Engineer: The target is a helix-turn-helix protein from Vibrionaceae: MDYGKRLKAIRLEEGLSQSEFSQLTDIPTGTIQNYEQGKRTLNEENLSKITSNSRIFKYTLWLVTGKTAYESGQICPAYSTQEKCGLDVPQDAKRA

The starting nanobody, numbered sequentially along its chain, is: EVQLVESGGGLVQAGGSLRLSCVASGITIRNKFMAWYRQPPGNERDWVATIMPYGPLYADSVKGRFTVSRDNAKNTLYLQMNSLEPEDTATYYCWDVLHDIWGQGTLVTVSS

Computed backbone of the complex, before any changes:
């Protein structure tokens, strides 16, 4: 599970800088940078801070499992945003 | 060593109920992100539910029928399954999200 690339995709989809995301989640900007670069692994505390935020909560399921649940309001970033962050997207979506 | 051990699976008639347990050792499940997955016969593992410190999320197919909970004193994650249907037949696994650790699974068979 590549949490760093997924976090970056969520941040970019919301139109936030790393500094703005840091303020939103109360996590230091340097820690956000390290997560996105894969230099630091998420812990339970910071995962909770990120996912419990009302603006970010809608991506929680996708961040932790790669799944969506639209009836519960759980979505993922656009596939184009995911691709910009180096995430694999469904092969069928690429060909379409 | 971290281990997750599921139990409580078995044969149940459609419309019935079953409660699965996942006992953790080597970690404390308090405030952890934990999940239940299931693998139907001949299919891939499919997500069922996630429990977070601030509440649960459910797959659309089980919402309203399944409830995930934890008992911190017993270090145990539960999945209460109600109104079971034949398509719920699967091996059920618990998962420690951040450590990426799986149990060995418990088989649930729902007969019509």
């Amino acid at each position: 599970m590549d949490y760093g690339k997924r976090l970056k995709a969520i941040r970019l989809e919301e139109g936030l800088s790393q500094s703005e995301f840091s303020q939103l989640t109360d996590i230091p900007t340097g820690t956000i940078q390290n997560y996105e670069q894969g230099k630091r692994t998420l812990n339970e505390e910071n995962l909770s801070k990120i996912t419990s935020n009302s603006r970010i909560f809608k991506y929680t399921l996708w961040l932790v499992t790669g799944k969506t649940a639209y009836e519960s309001g759980q979505i993922c970033p656009a596939y184009s945003t995911q691709e910009k962050c180096g995430l694999d997207v469904p092969q069928d979506a690429k060909r379409a | 060593e971290v281990q997750l051990v599921e139990s409580g699976g078995g044969l149940v008639q459609a419309g019935g109920s079953l409660r699965l347990s996942c006992v953790a050792s080597g970690i404390t499940i308090r405030n952890k992100f934990m999940a239940w997955y299931r693998q139907p016969p001949g299919n891939e593992r499919d997500w069922v539910a996630t429990i977070m410190p601030y509440g649960p999320l459910y797959a659309d197919s089980v919402k309203g029928r399944f409830t995930v909970s934890r008992d911190n004193a017993k270090n145990t994650l539960y999945l209460q399954m109600n109104s079971l249907e034949p398509e719920d037949t699967a091996t059920y696994y618990c998962w420690d999200v951040l450590h990426d650790i799986w149990g060995q699974g418990t088989l649930v068979t729902v007969s019509s």

Analyst: Every structure here, and every gain, loss or tie in binding, is a computational estimate rather than a measurement.

Engineer: The binder's Tyr54, in CDR2, hydrogen-bonds to target Thr51 and packs against Thr51, Ser52 and Phe57. What does Y54F do to predicted binding?

Analyst: It becomes much weaker. Phenylalanine keeps the packing but loses the hydrogen bond, so the hydroxyl probably matters.

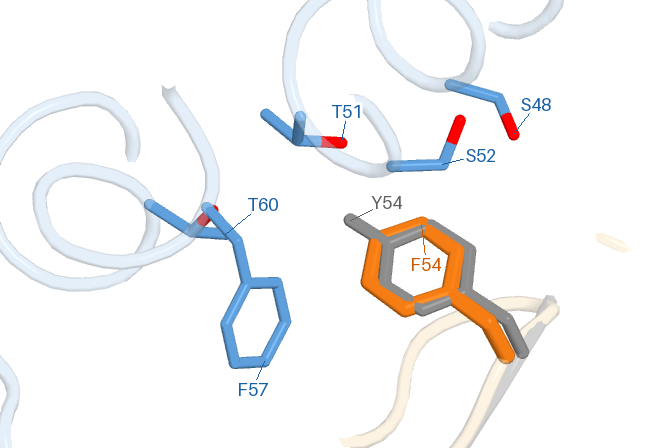
Y54F near target Thr51, Ser52 and Phe57, with the old side chain gray, the new one orange and target residues blue. Dashes in these pictures mark polar contacts in a single prediction; the text follows the consensus of the predictions, so the two can differ.

Engineer: Our Leu98, in CDR3, rests against target Tyr3, Leu42, Asn43, Glu44 and Leu47. True or false: L98E strengthens predicted binding.

Analyst: False; it falls sharply, and no reliable pose emerges. A carboxylate is probably unwelcome among nonpolar groups and beside Glu44.

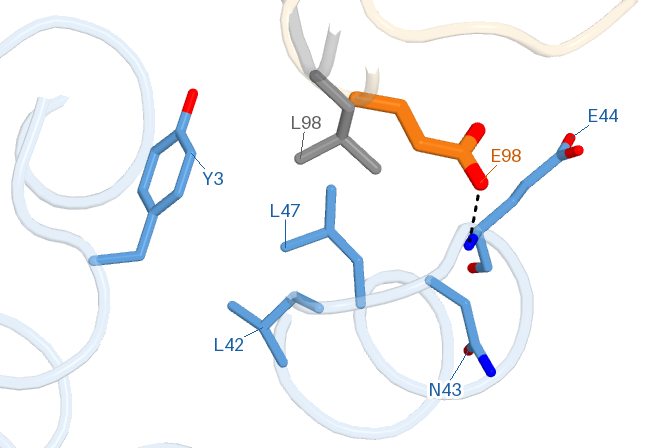
L98E with target Tyr3, Leu42, Glu44 and Leu47.

Engineer: In CDR1, Phe33 packs on target Leu47 and Ser48, with a backbone hydrogen bond to Glu44. Is F33L predicted to beat the current lead?

Analyst: No, binding weakens greatly, leaving the pose uncertain. Leucine may be too small to replace the flat ring against this helix.

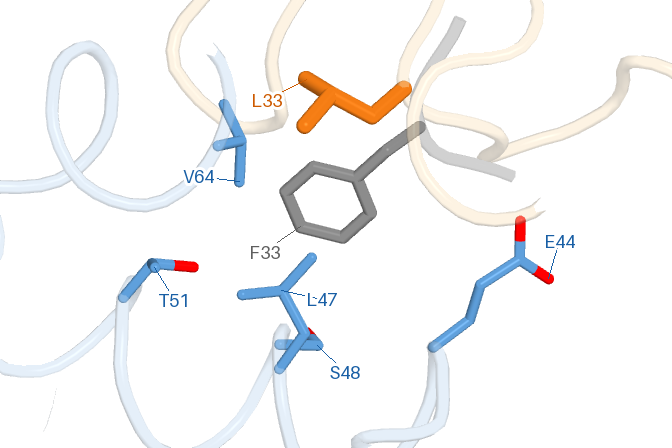
F33L with target Glu44, Leu47 and Ser48.

Engineer: Our Met52 grazes target Phe57 and Thr60, our Leu57 contacts target Leu61 and Gln74, and Leu98 occupies the patch around target Leu47. Do M52N, L57E and L98F together weaken predicted binding?

Analyst: Yes, severely, and the binder has no dependable placement. Lost nonpolar contact or crowding could be responsible, but the three effects can't be separated.

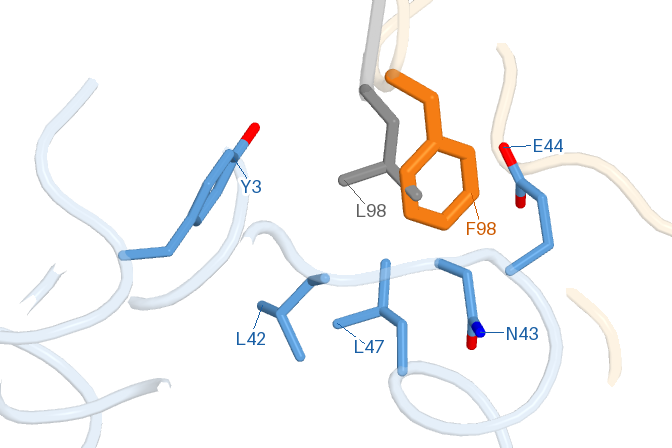
L98F overlaid on the earlier pose, near target Tyr3, Glu44 and Leu47.

Engineer: Tyr58 in CDR2 only brushes target Ala69 and Ser72. What is expected from Y58Q?

Analyst: Weaker binding. Glutamine brushes just Ala69, while our Met52 gains packing on target Thr60. These small shifts don't explain the loss.

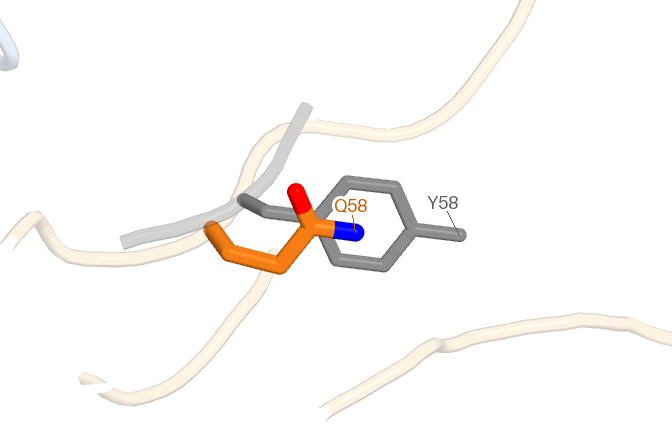
Y58Q, with no target residue close enough to draw.

Engineer: His99 in CDR3 has no steady target contact. True or false: H99G improves predicted binding.

Analyst: True, and this mutant becomes the current lead. Glycine makes no steady contact either, so the cause is unclear; it might help the loop seat neighboring Leu98.

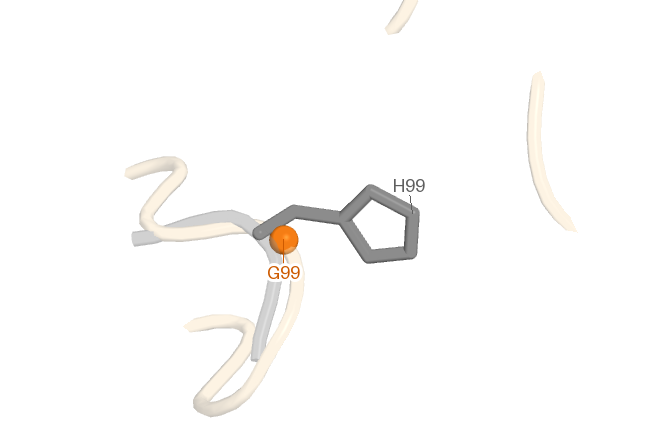
H99G, with no target residue close enough to draw.

Engineer: Pro53 in CDR2 just reaches target Ser48. Does P53W give stronger predicted binding than the current lead?

Analyst: No, far weaker. Tryptophan hydrogen-bonds to target Ser48 and packs on Ser48 and Ser52, but our Phe33 loses its packing on Ser48, and Tyr54 its packing on Ser52. The bulky ring seems to displace useful neighbors.

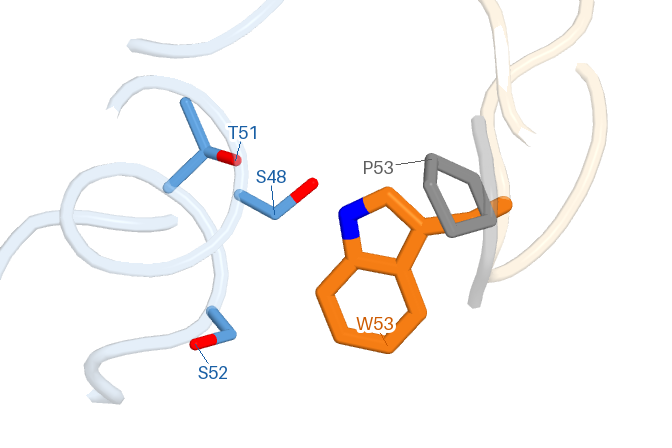
P53W with target Ser48, Thr51 and Ser52.

Engineer: Our Leu57 now packs on target Gln74. Does L57R weaken predicted binding?

Analyst: Yes, greatly, with no trustworthy pose. A long, charged side chain may fit poorly near target Phe57 and Leu61.

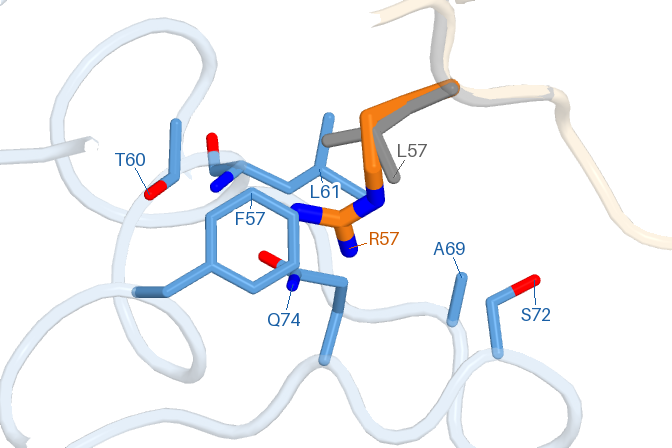
L57R overlaid on the earlier pose, near target Phe57, Leu61 and Gln74.

Engineer: Arg30 in CDR1 makes no lasting target contact. What consequence does R30S have?

Analyst: Essentially none for predicted binding. Serine also stays clear of the target, and the current lead stands.

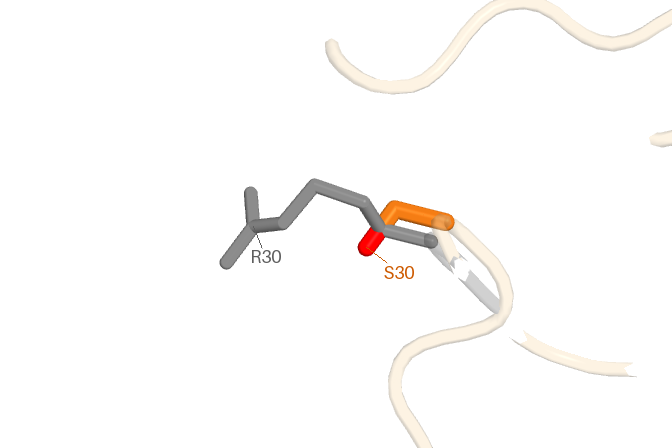
R30S, with no target residue close enough to draw.

Engineer: Our Asn31 skims target Glu44, and our Met52 packs on target Phe57. In CDR3, Val97 contacts target Val64 and makes a backbone hydrogen bond to Tyr3. True or false: N31G, M52L and V97I together strengthen predicted binding.

Analyst: False; it weakens. Gly31 still skims Glu44, Leu52 trades Phe57 for Thr60, and Ile97 keeps Val64 but loses the hydrogen bond. No single mutation can be blamed.

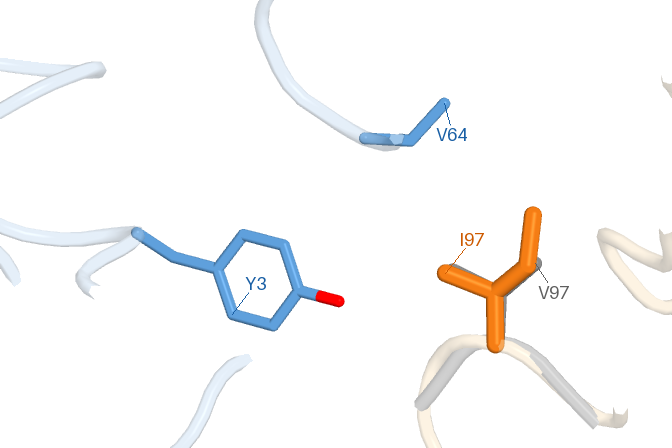
V97I with target Tyr3 and Val64.

Engineer: Back to our Arg30, which lacks steady contacts. Is R30K expected to outdo the current lead?

Analyst: No, it roughly matches it. Lysine finds no steady partner, and our Leu98 loses contact with target Leu42 at little apparent cost.

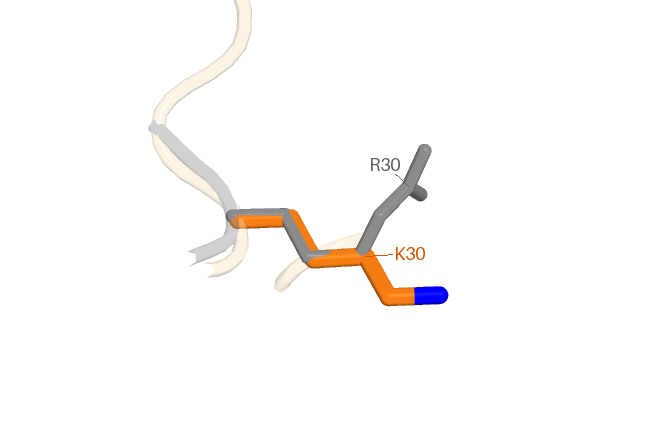
R30K, with no target residue close enough to draw.

Engineer: Lys32 in CDR1 packs on target Glu44 and forms a salt bridge with it. Does K32H weaken predicted binding?

Analyst: No, it looks unaffected. Histidine packs on Glu44 and hydrogen-bonds to it, apparently an adequate substitute. The current lead keeps lysine.

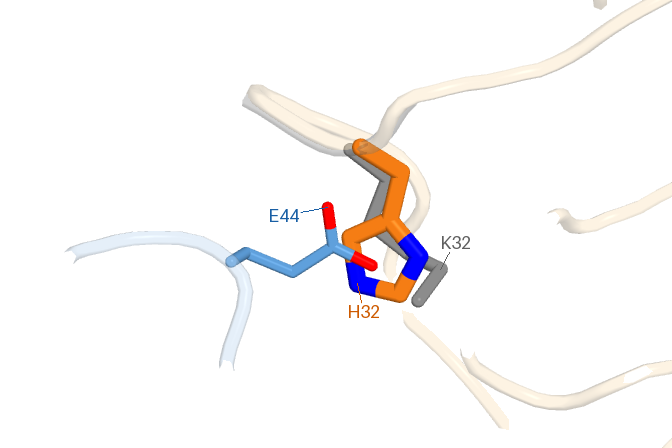
K32H with target Glu44.

Engineer: Our Phe33 and Leu98 both contact target Glu44 and Leu47, while Tyr54 bonds to target Thr51. What follows from combining F33N, Y54S and L98F?

Analyst: Predicted binding drops steeply, without a credible pose. Removing two aromatic rings probably costs packing, though each mutation's share is unknown.

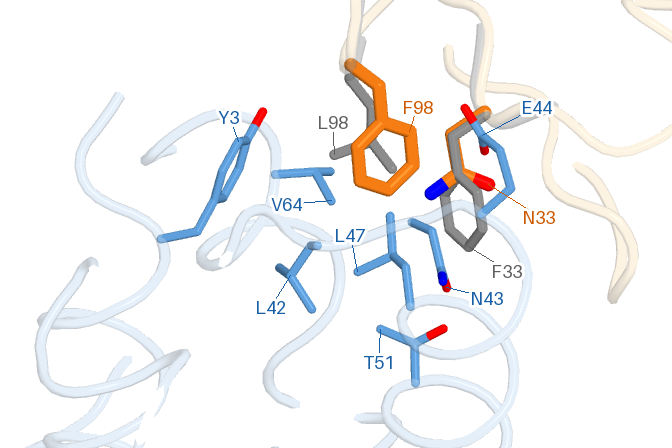
L98F and F33N overlaid on the earlier pose, near target Tyr3, Glu44, Leu47 and Thr51.

Engineer: In CDR2, Tyr54 bonds to target Thr51, Leu57 meets target Gln74, and Tyr58 brushes target Ala69 and Ser72. True or false: Y54F, L57T and Y58F together improve predicted binding.

Analyst: False; it is much weaker, and the pose is unresolved. Y54F was damaging alone, so the missing hydroxyl plausibly contributes.

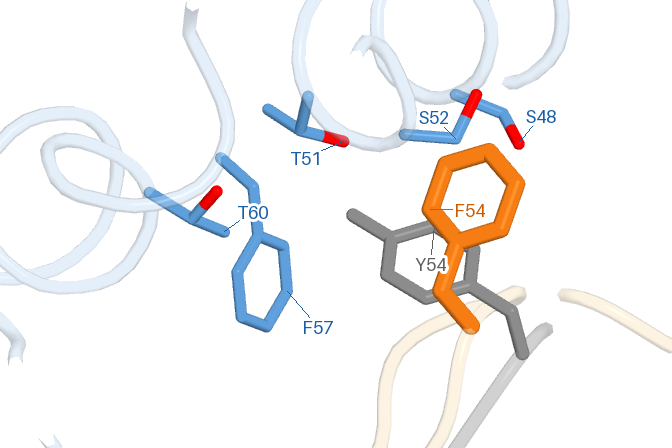
Y54F overlaid on the earlier pose, near target Thr51, Ser52 and Phe57.

Engineer: Our Phe33 lies on target Leu47 and Ser48, its backbone bonded to Glu44. Does F33Y bring stronger predicted binding?

Analyst: No, binding weakens. Tyrosine packs on Glu44 and Leu47 and hydrogen-bonds to target Ser48 and Thr51, but the backbone bond disappears. Accommodating the hydroxyl may shift the residue.

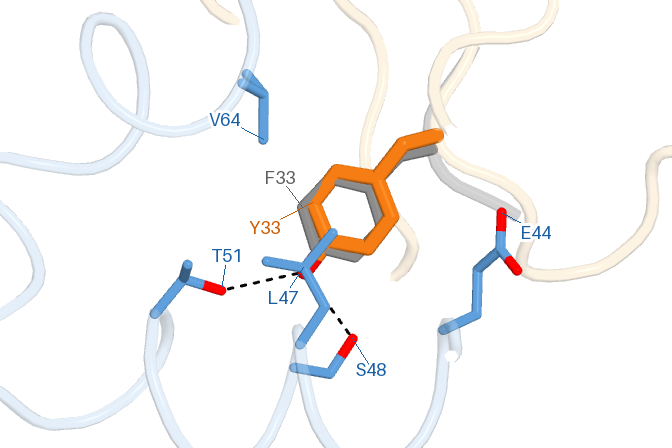
F33Y with target Glu44, Leu47, Ser48 and Thr51.

Engineer: Our Leu98 still spans target Tyr3, Leu42, Asn43, Glu44 and Leu47. Does L98H weaken predicted binding?

Analyst: Yes, by a lot. Histidine hydrogen-bonds to the Leu42 backbone and keeps Asn43 and Glu44, but loses Tyr3 and Leu47. As with glutamate, a polar group seems a poor replacement for nonpolar packing.

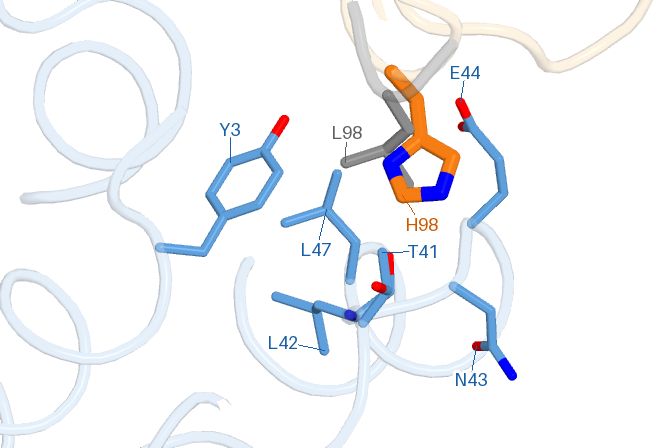
L98H with target Tyr3, Leu42, Glu44 and Leu47.

Engineer: Our Met52 packs on target Phe57, our Pro56 has no steady contact, and our Val97 touches target Val64 and bonds to Tyr3 through its backbone. What do M52L, P56A and V97I do together?

Analyst: Predicted binding becomes stronger, making this mutant the current lead. Leu52 covers both Phe57 and target Thr60, and our Tyr54 adds hydrogen bonds to the backbone of target Thr51 and Ser52. Ile97 keeps Val64 without the Tyr3 bond, and Ala56 has no steady contact. M52L and V97I fared worse alongside N31G, so context matters. Removing proline may let CDR2 settle, but P56A is untested alone.

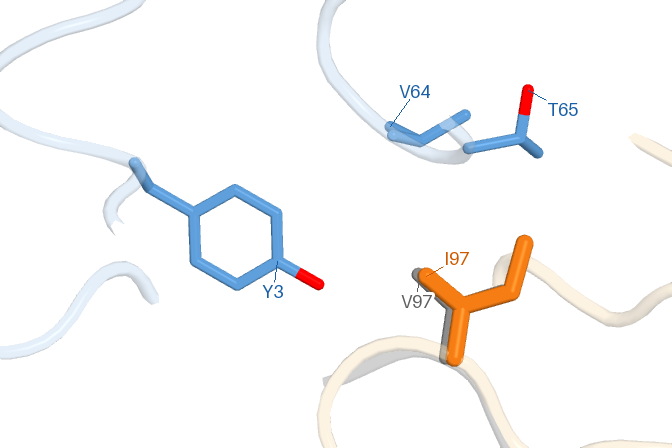
V97I with target Tyr3, Val64 and Thr65.

Engineer: Our Phe33 contacts target Glu44, Leu47 and Ser48; Pro53 grazes Ser48, and Tyr58 grazes target Ala69 and Ser72. True or false: F33Y, P53L and Y58H together strengthen predicted binding.

Analyst: False; it falls heavily. Leu53 and His58 remain marginal contacts. Tyr33 keeps Leu47, loses its Glu44 bond and bonds to target Thr51, while our Tyr54 loses its bonds to Thr51. The tyrosines may compete, though the other mutations could contribute.

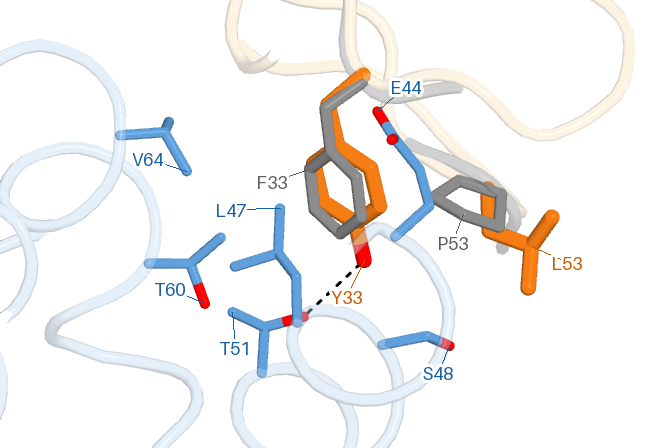
F33Y and P53L with target Glu44, Leu47, Ser48 and Thr51.

Engineer: Our Ile97 packs on target Val64. Is I97P predicted to improve on the current lead?

Analyst: No, binding is far weaker. Proline keeps Val64 and restores the backbone bond to target Tyr3, and our Trp95 gains contacts with target Met1 and Thr65, but our Leu52 loses target Thr60. The contacts explain this poorly; proline may strain CDR3.

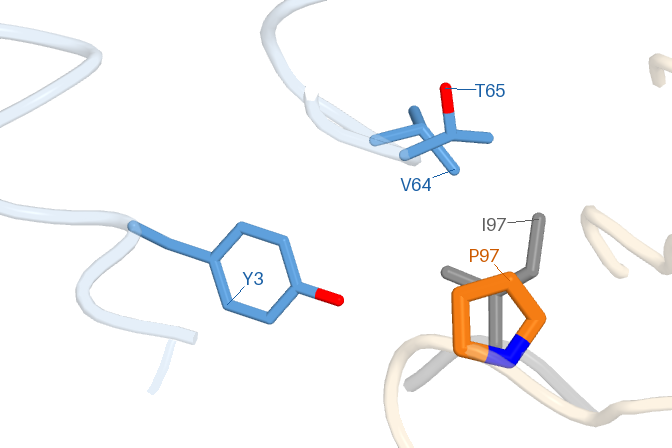
I97P with target Tyr3, Val64 and Thr65.

Engineer: Which design is best overall?

Analyst: The one carrying H99G, M52L, P56A and V97I, with a confidently modelled interface and much stronger predicted binding than the start: EVQLVESGGGLVQAGGSLRLSCVASGITIRNKFMAWYRQPPGNERDWVATILPYGALYADSVKGRFTVSRDNAKNTLYLQMNSLEPEDTATYYCWDILGDIWGQGTLVTVSS

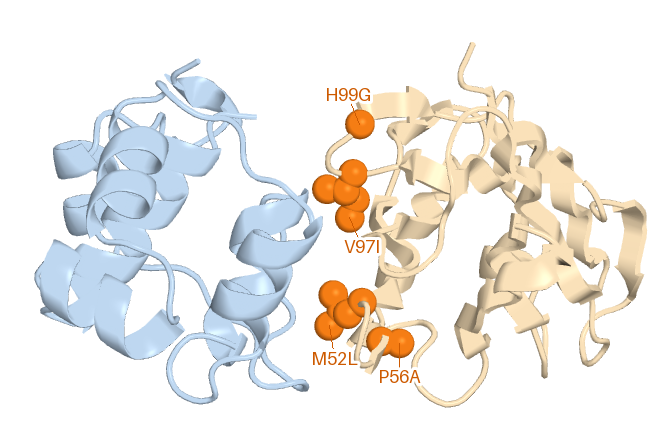
The final complex, with the target pale blue, the binder pale orange and side chains that differ from the start as orange spheres.

Engineer: What does this target want from a binder?

Analyst: The predictions favor Phe33 and Leu98 packed against target Leu47 and Glu44, and Tyr54 with its hydroxyl available to target Thr51. Binder position 32 needs no salt bridge: lysine or histidine can partner Glu44.

Nonpolar side chains complete the modelled interface, with our Leu52 on target Phe57 and Thr60, Leu57 on target Leu61 and Gln74, and Ile97 on target Val64. Framework Trp47 also meets Leu61, and Lys63 bonds to target Ser72, though neither is varied. In the binder's loops, Gly99 is favored, Ala56 works in combination, Tyr58 is worth keeping, and position 30 is tolerant.

The predictions argue against polar residues at binder position 98, arginine at 57, tryptophan at 53, proline at 97, and leucine or tyrosine at 33. A new hydrogen bond here tends not to repay the contacts it disrupts.